Sequence changes in a three-helix minibinder against a DUF1642 domain-containing protein from Enterococcus

The target is a DUF1642 domain-containing protein from Enterococcus, and the binder is a minibinder of 66 residues.

Target sequence: MAKNELIEKWESKEGVPSYEISSFPVNPSLKGMYIAGYGVARKEILNDLKQLDEPKKVIFSHEEKFVADWLDGLKGRISDKKLSSGAAFMVFVGQQLECLYYNEYTLITDDVEGWLLHPENKVKLLNAIDNGYEV

Starting binder sequence: SELERLMERLRAAGNDRLQQFIMRQIEKFKRQNGGKITEEEVELLELQLEIAMERIEKREEERRRQ

The two are predicted to dock like this:
């Protein structure tokens, strides 16, 4: 499904919850919470879809090249294992960031680990994996 | 099985922190899969073990130089 078709789907009110109060089997606050939750999710999905038009590749500075090098190495090793490269890449890095957050054992090189102590860089790393990166 | 071979390699490594790390990852994957672990997840664990062993060897080498 193309991006524009996905935007049209979620902009459409077809299938949007519209329960009548008298037809909802639980108290009205639960129905209200369900409708509000769907609306928030729909709005967030639409915002994310519209943001896909922007260039999203992460640009690492020359001083950050060691991060790109680490990612390149990891991608290569994942490819050599014939893993589903996108999913395996994200799972691996996500697990490492979780371990780093809780001061647990990590598989991250010492220089990249130091760089990741800054919260902005954790987000930058995840964006790089999701969207791609350049130096 | 591939998991059994992974566990043999893990025990042979003799590193309690690494064993706890890998076992924790196995439990997380099993929670996601209703008590099972996929072949792809085992391959990911094998990669993690390889990287961990390389890191351990590098740190031992650095200790010997100091």
């Amino acid at each position: 499904m193309a991006k524009n078709e996905l935007i049209e789907k979620w902009e459409s009110k077809e299938g949007v919850p519209s329960y009548e109060i008298s037809s909802f089997p639980v108290n009205p606050s639960l129905k209200g919470m369900y409708i509000a939750g769907y609306g928030v999710a729909r709005k967030e999905i639409l915002n994310d879809l519209k943001q896909l038009d922007e260039p999203k590749k992460v640009i690492f500075s020359h001083e950050e090249k060691f991060v790109a090098d680490w990612l390149d190495g990891l991608k290569g090793r994942i490819s050599d294992k014939k893993l589903s490269s996108g999913a395996a890449f994200m799972v691996f890095v996500g697990q490492q960031l979780e371990c780093l957050y809780y001061n647990e054992y990590t598989l991250i090189t010492d220089d990249v680990e130091g760089w990741l102590l800054h919260p902005e860089n954790k987000v930058k790393l995840l964006n790089a994996i999701d969207n791609g990166y350049e130096v | 099985s591939e998991l059994e071979r992974l566990m043999e390699r893990l025990r042979a490594a003799g590193n309690d922190r690494l064993q706890q790390f890998i076992m924790r990852q196995i439990e997380k994957f099993k929670r996601q899969n209703g008590g099972k672990i996929t072949e792809e997840e085992v391959e990911l664990l094998e990669l993690q073990l390889e990287i961990a062993m390389e890191r351990i060897e590098k740190r031992e080498e650095e200790r010997r130089r100091q």

Every structure, contact and change in binding described here is the output of a computational model; none has been measured.

In silico, the E40Q + I51W variant's affinity is on par with that of the starting design. Both positions lie on the binder's helix 3. E40 packs on the target's L83 and hydrogen-bonds to S84, whereas Q40 makes only slight contact there. I51 packs on F92 alone, and the larger W51 also reaches W70, L74, R77 and L107. Salt bridges from the binder's E50, R55 and R59 disappear, so the added aromatic contact may simply offset lost polar ones. The starting design remains the reference.

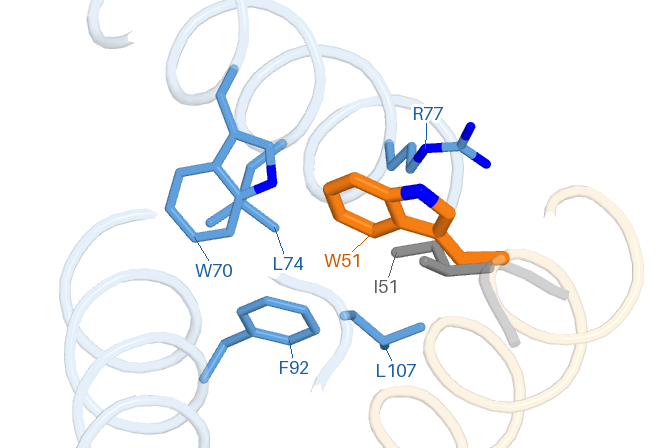
Close-up of I51W, with the old side chain in gray, the new one in orange and the target's W70, L74, R77, F92 and L107 in blue. Only one of the repeated predictions is pictured each time, with dashes for its possible hydrogen bonds; the text goes by what most predictions agree on, which may be fewer bonds.

Following Q25R + R55K, the binder is predicted to bind the target much more strongly. Q25, on helix 2, hydrogen-bonds to the target's Q95; R25 packs on Q95 and forms a salt bridge with E98. On helix 3, R55 gives up its hydrogen bonds around T106 and its salt bridges with D110 and E113, and K55 packs on Y105 instead. The modelled pose also shifts, bringing the binder's R17 to E104. The new charge pairing at E98 probably helps, but the two mutations are not separated. This variant becomes the best design so far.

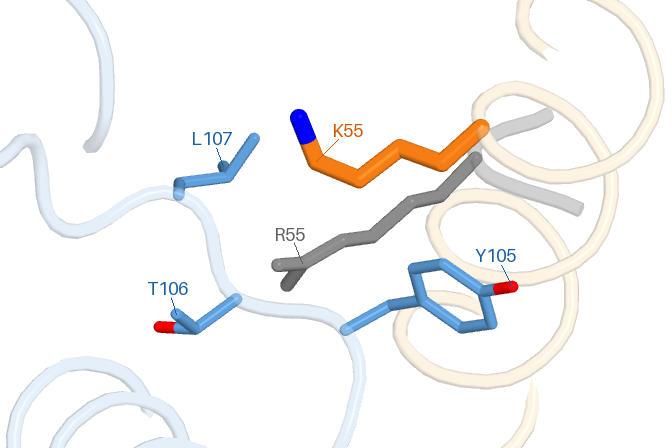
Close-up of R55K, with the old binder laid onto the new pose and the target's Y105, T106 and L107 shown.

The interaction made by the E40L + L44Y variant is predicted to lose much of its strength against the best design so far. E40 now packs on the target's L83 and A88 and hydrogen-bonds to S85; L40 keeps only the packing on L83. L44, also on helix 3, sits against L83, V91 and F92, and Y44 retains these neighbors while adding a hydrogen bond to the backbone of A88. One possible reason is that leucine cannot replace the hydrogen bond of E40, though the contacts do not settle which mutation matters. The previous design is kept.

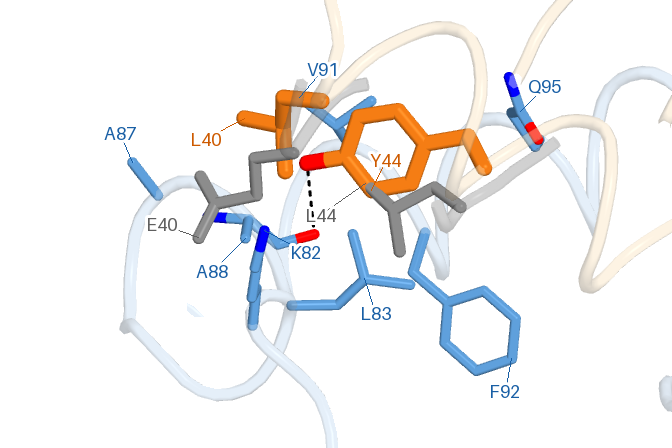
Close-up of L44Y and E40L beside the target's K82, L83, A87, A88, V91, F92 and Q95.

In silico, the K28A + E40Y + E50R + A52K variant's affinity declines sharply relative to the best design so far. Before the change, the binder's K28 pairs with the target's E98, E40 contacts L83, A88 and S85, E50 pairs with K81, and A52 packs on Y105. The model settles on no reliable pose for the variant, so its new contacts cannot be read. E50R plausibly contributes, since it sets a positive charge where the target already has K81. None of the four mutations is carried forward.

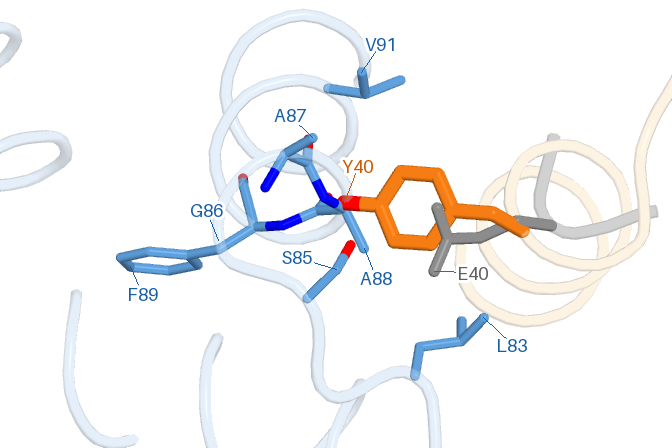
Close-up of E40Y, with the variant laid onto the earlier design's pose near the target's L83, S85, G86, A87, A88, F89 and V91.

Following L18I + K28H + L44Y + L45I, the binder is predicted to bind the target far more weakly. The pose moves, and R17 loses its contacts with the target's Y102, N103 and E104. H28 no longer pairs with E98, while I18 and I45 touch the target little, as the leucines did before them. Y44 packs on L83, A88 and F92 but gives up V91. This is the second weak variant to carry L44Y, so the polar hydroxyl may suit this largely hydrophobic patch poorly, although the mutation is never tested alone. The best design so far is unchanged.

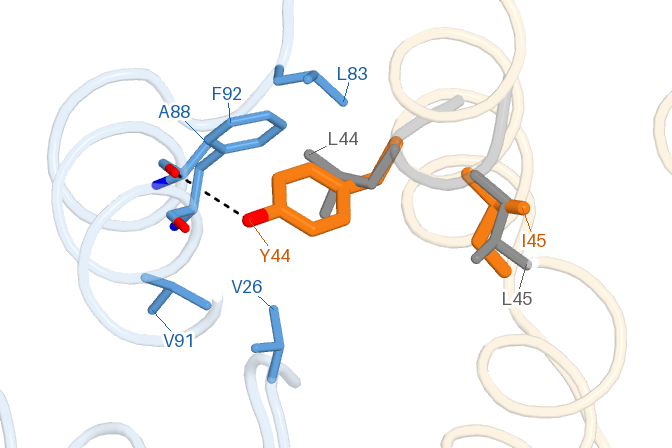
Close-up of L44Y and L45I, with the old binder laid onto the new pose and the target's V26, L83, A88, V91 and F92 shown.

The interaction made by the K28M + K36T variant is predicted to gain strength over the best design so far. K28, on helix 2, forms a salt bridge with the target's E98, and M28 makes no lasting contact at all. Position 36 lies in a loop and touches nothing on the target with either residue. The contacts therefore do not explain the gain. They do suggest that the K28 salt bridge is dispensable, perhaps because R25 also pairs with E98. Both mutations are carried forward.

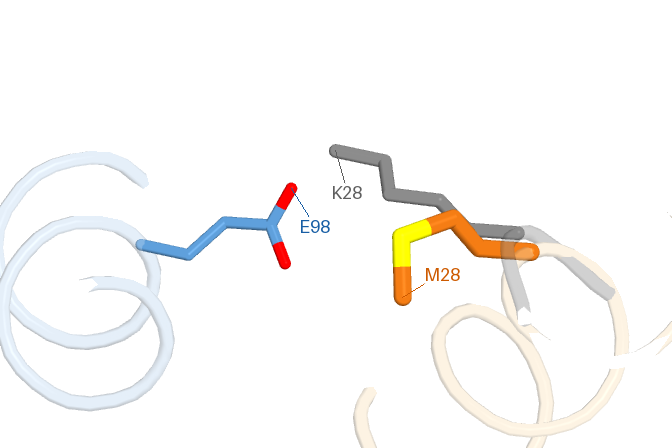
Close-up of K28M and the target's E98.

In silico, the M28R + L47I variant's affinity declines relative to the best design so far. R28 restores a salt bridge with the target's E98, the contact that M28 lacks. On helix 3, L47 packs on R77, K81 and F92, and I47 keeps all three and adds I78. The only listed loss is the hydrogen bond between the binder's R25 and Q95. The contacts give no clear reason for the decline, but a second positive charge at E98 evidently brings no predicted benefit here. The variant is set aside.

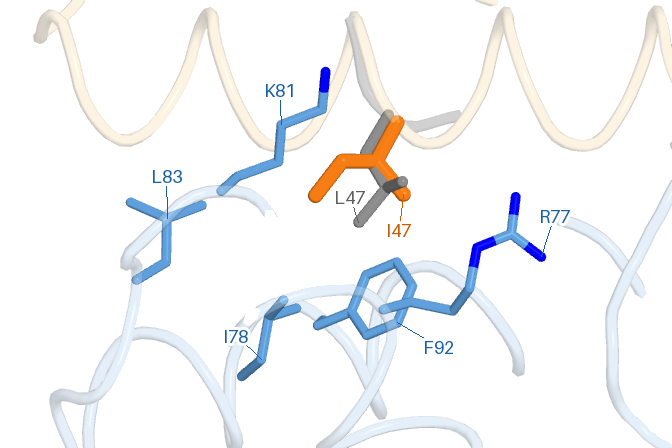
Close-up of L47I against the target's R77, I78, K81, L83 and F92.

Following F21L + F29Y, the binder is predicted to bind the target much more weakly. F21, on helix 2, packs on the target's E98, C99, Y102 and E104, while L21 reaches only E104. F29, one helical stretch further along, packs on V91; Y29 exchanges this for a hydrogen bond to Q95. The smaller, non-aromatic leucine probably leaves part of the surface around C99 uncovered, though the share due to F29Y is unknown. Both phenylalanines stay.

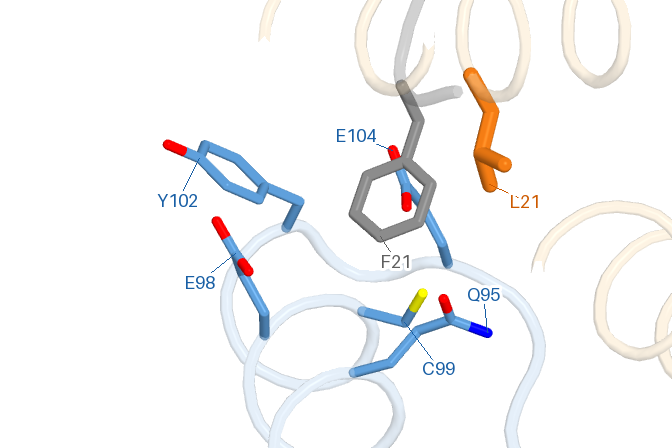
Close-up of F21L near the target's Q95, E98, C99, Y102 and E104.

The interaction made by the R25N + E40L + E50R + I51V variant is predicted to lose much of its strength against the best design so far. The model again fails to find a dependable pose. The residues replaced include R25, which pairs with the target's E98, and E50, which pairs with K81; E40 and I51 supply packing on L83, A88, F92 and L107. The charge changes offer a likely reason: N25 cannot form the salt bridge with E98, and R50 would repel K81. The best design so far stands.

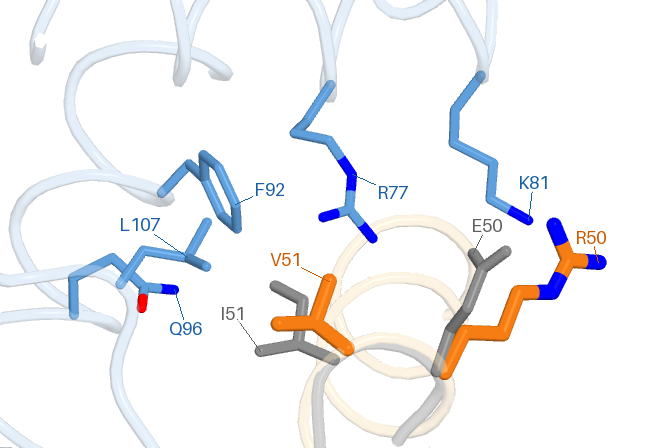
Close-up of I51V and E50R, with the variant laid onto the earlier design's pose near the target's R77, K81, F92, Q96 and L107.

In silico, the F21L + L44R + Q48V + E54D variant's affinity falls far below that of the best design so far. Here too no trustworthy pose emerges. The original L44 packs on the target's L83, V91 and F92, Q48 hydrogen-bonds to Q95, Q96 and the backbone of Y105, and E54 pairs with R77. Placing a charged arginine at 44, against hydrophobic neighbors, is a probable source of trouble, but four mutations arrive together and their effects cannot be divided. None is retained.

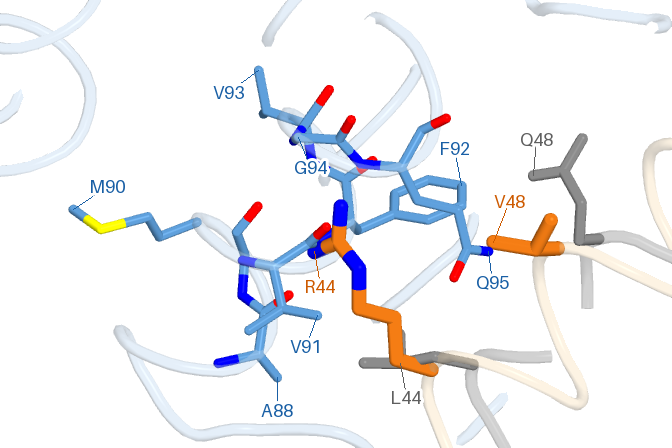
Close-up of L44R and Q48V, with the variant laid onto the earlier design's pose near the target's A88, F89, M90, V91, F92, V93, G94 and Q95.

Following E43S + L47I, the binder is predicted to bind the target as strongly as before. Both residues are on helix 3. S43 packs on the target's L83 just as E43 does. I47 remains on K81 and F92, and exchanges contact with R77 for contact with I78. Leucine and isoleucine are similar in size and equally hydrophobic, which may be why the exchange costs so little. With no gain, the best design so far is left as it is.

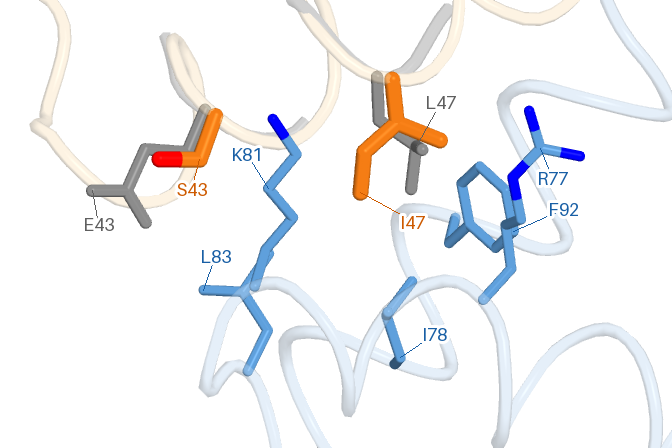
Close-up of L47I and E43S beside the target's R77, I78, K81, L83 and F92.

The interaction made by the E43S + L47I + I51G + A52L variant is predicted to gain strength over the best design so far. The first two mutations alone are neutral, so the gain appears to depend on I51G, A52L or both. G51 loses the packing of I51 on the target's F92. A52 touches Y105, and L52 packs on both Y105 and L107, so its greater hydrophobic bulk may account for the improvement. Around it, F21 now reaches Y105, and R24 replaces R17 as the partner of E104. All four mutations are carried forward.

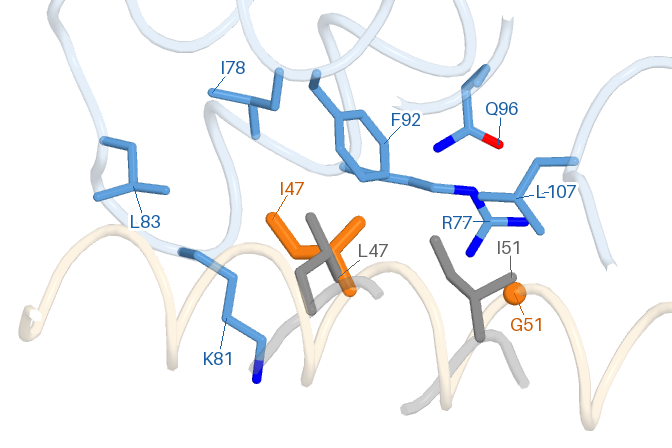
Close-up of L47I and I51G near the target's R77, I78, K81, L83, F92, Q96 and L107.

In silico, the Q20E + M53Q variant's affinity is on par with that of the best design so far. Position 20 is on helix 2 and position 53 on helix 3, and neither has a lasting contact with the target before or after the change. With nothing altered at the interface, a neutral result is unsurprising. The best design so far keeps Q20 and M53.

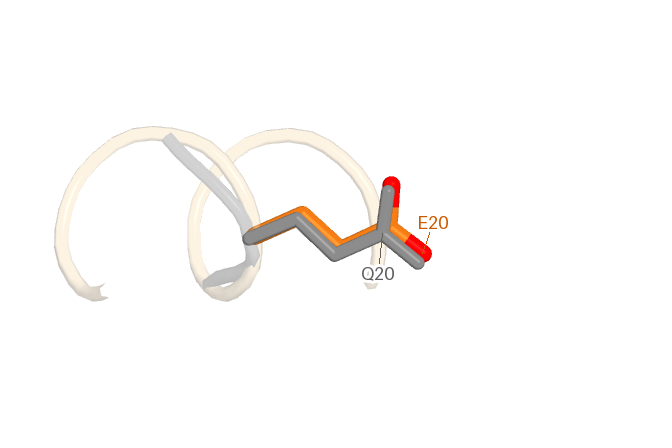
Close-up of Q20E, where no target residue is near enough to be drawn.

Following F21M + R24H + S43Y + E54K, the binder is predicted to bind the target far more weakly. M21 still packs on the target's E104 and Y105 but loses C99. H24 only grazes E104, with which R24 forms a salt bridge, and Y43 gives up the packing of S43 on L83. E54 pairs with R77, whereas K54 has no stable partner; its positive charge beside R77 is likely unfavorable. The effects of the four mutations remain entangled, and none is kept.

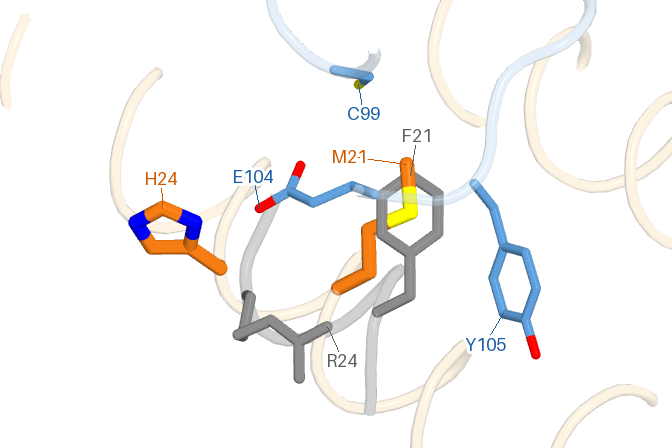
Close-up of F21M and R24H beside the target's C99, E104 and Y105.

The interaction made by the I47S + L52A variant is predicted to lose much of its strength against the best design so far. I47 packs on the target's R77, I78, K81 and F92; S47 retains F92 and hydrogen-bonds to the backbone of R77. L52 covers Y105 and L107, and A52 reaches only Y105. Both mutations remove hydrophobic bulk from helix 3, which is the likeliest reason for the loss. The best design so far retains I47 and L52.

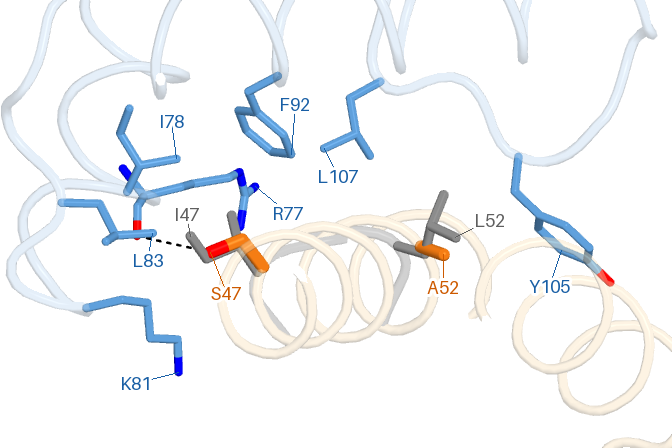
Close-up of I47S and L52A near the target's R77, I78, K81, L83, F92, Y105 and L107.

In silico, the F29W + S43T variant's affinity declines relative to the best design so far. F29 makes only marginal contact with the target's Q95 in this pose, and W29 packs on it properly. T43 keeps the packing of S43 on L83 and adds K81. Contacts are gained elsewhere as well, from the binder's L18 to Y105 and from E40 to L83. The decline is thus not explained by the contacts, and more of them does not mean better predicted binding. The mutations are dropped.

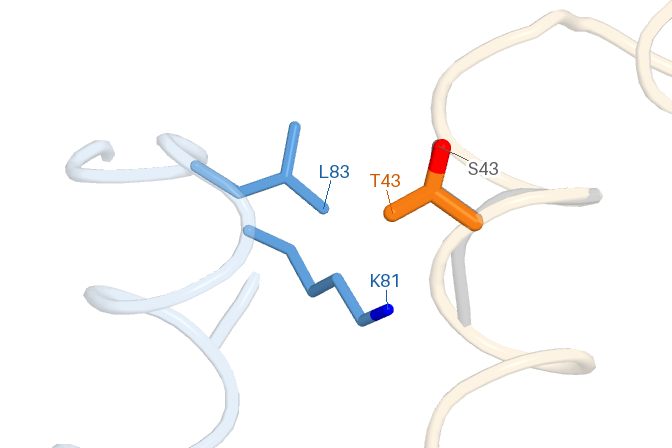
Close-up of S43T beside the target's K81 and L83.

Following R24K + R25H, the binder is predicted to bind the target more weakly. K24 preserves the salt bridge of R24 with the target's E104. R25 pairs with E98 and packs on C99, but H25 barely meets C99 and E104. Histidine is mostly neutral near physiological pH, so losing the charge opposite E98 is a plausible cause. Both arginines remain in place.

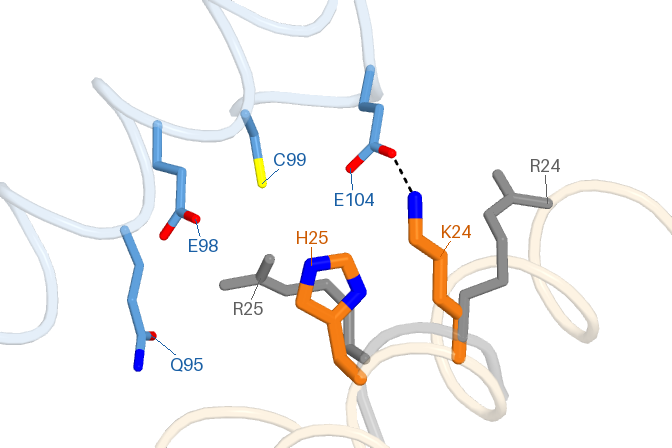
Close-up of R25H and R24K near the target's Q95, E98, C99 and E104.

The best design overall is therefore the variant that introduced E43S, L47I, I51G and A52L on top of Q25R, R55K, K28M and K36T. Its predicted binding is far stronger than that of the starting design.

Final binder sequence: SELERLMERLRAAGNDRLQQFIMRRIEMFKRQNGGTITEEEVSLLEIQLEGLMEKIEKREEERRRQ

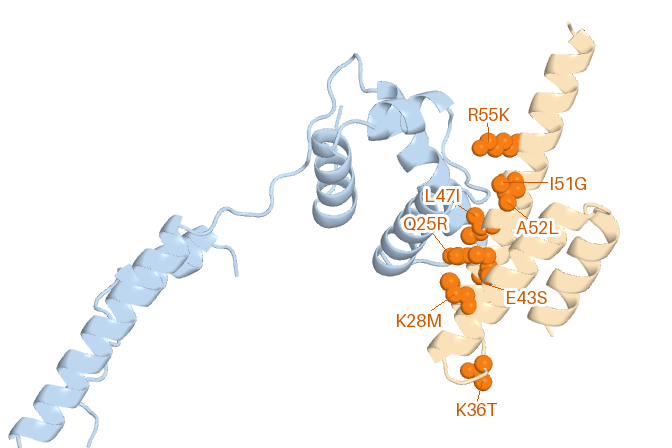
The whole final complex, with the target in pale blue, the binder in pale orange and the side chains that differ from the start as orange spheres.

Taken together, the predictions favor a binder that joins hydrophobic packing to well-placed charges. On helix 2, position 21 favors phenylalanine, which packs around the target's C99, E104 and Y105; leucine and methionine appear only in much weaker variants. Positions 24 and 25 favor arginine, facing the acidic E104 and E98. Lysine at 24 keeps its salt bridge, but it was tried only alongside R25H. Position 28 needs no charge, since methionine serves there without touching the target.

On helix 3, position 44 favors leucine against L83 and F92, and every variant with tyrosine or arginine there fares much worse. Position 47 accepts leucine or isoleucine, while serine occurs only in a weak variant. Position 52 favors leucine, over Y105 and L107. Position 51 is more tolerant: tryptophan accompanies a neutral result and glycine is present in the best design. Position 43 needs only a small contact with L83, which serine provides.

Acidic residues at 46, 50 and 54 suit the target's basic K81 and R77. Positive charges at 50 or 54 are best avoided, as they occur only in much weaker variants. Glutamine at 48 hydrogen-bonds to Q96, and lysine at 55 to the backbone of T106 and I108, though neither residue's contribution has been isolated. Most of these mutations were tried in combination, so the preferences are best treated as hypotheses, to be tested one position at a time.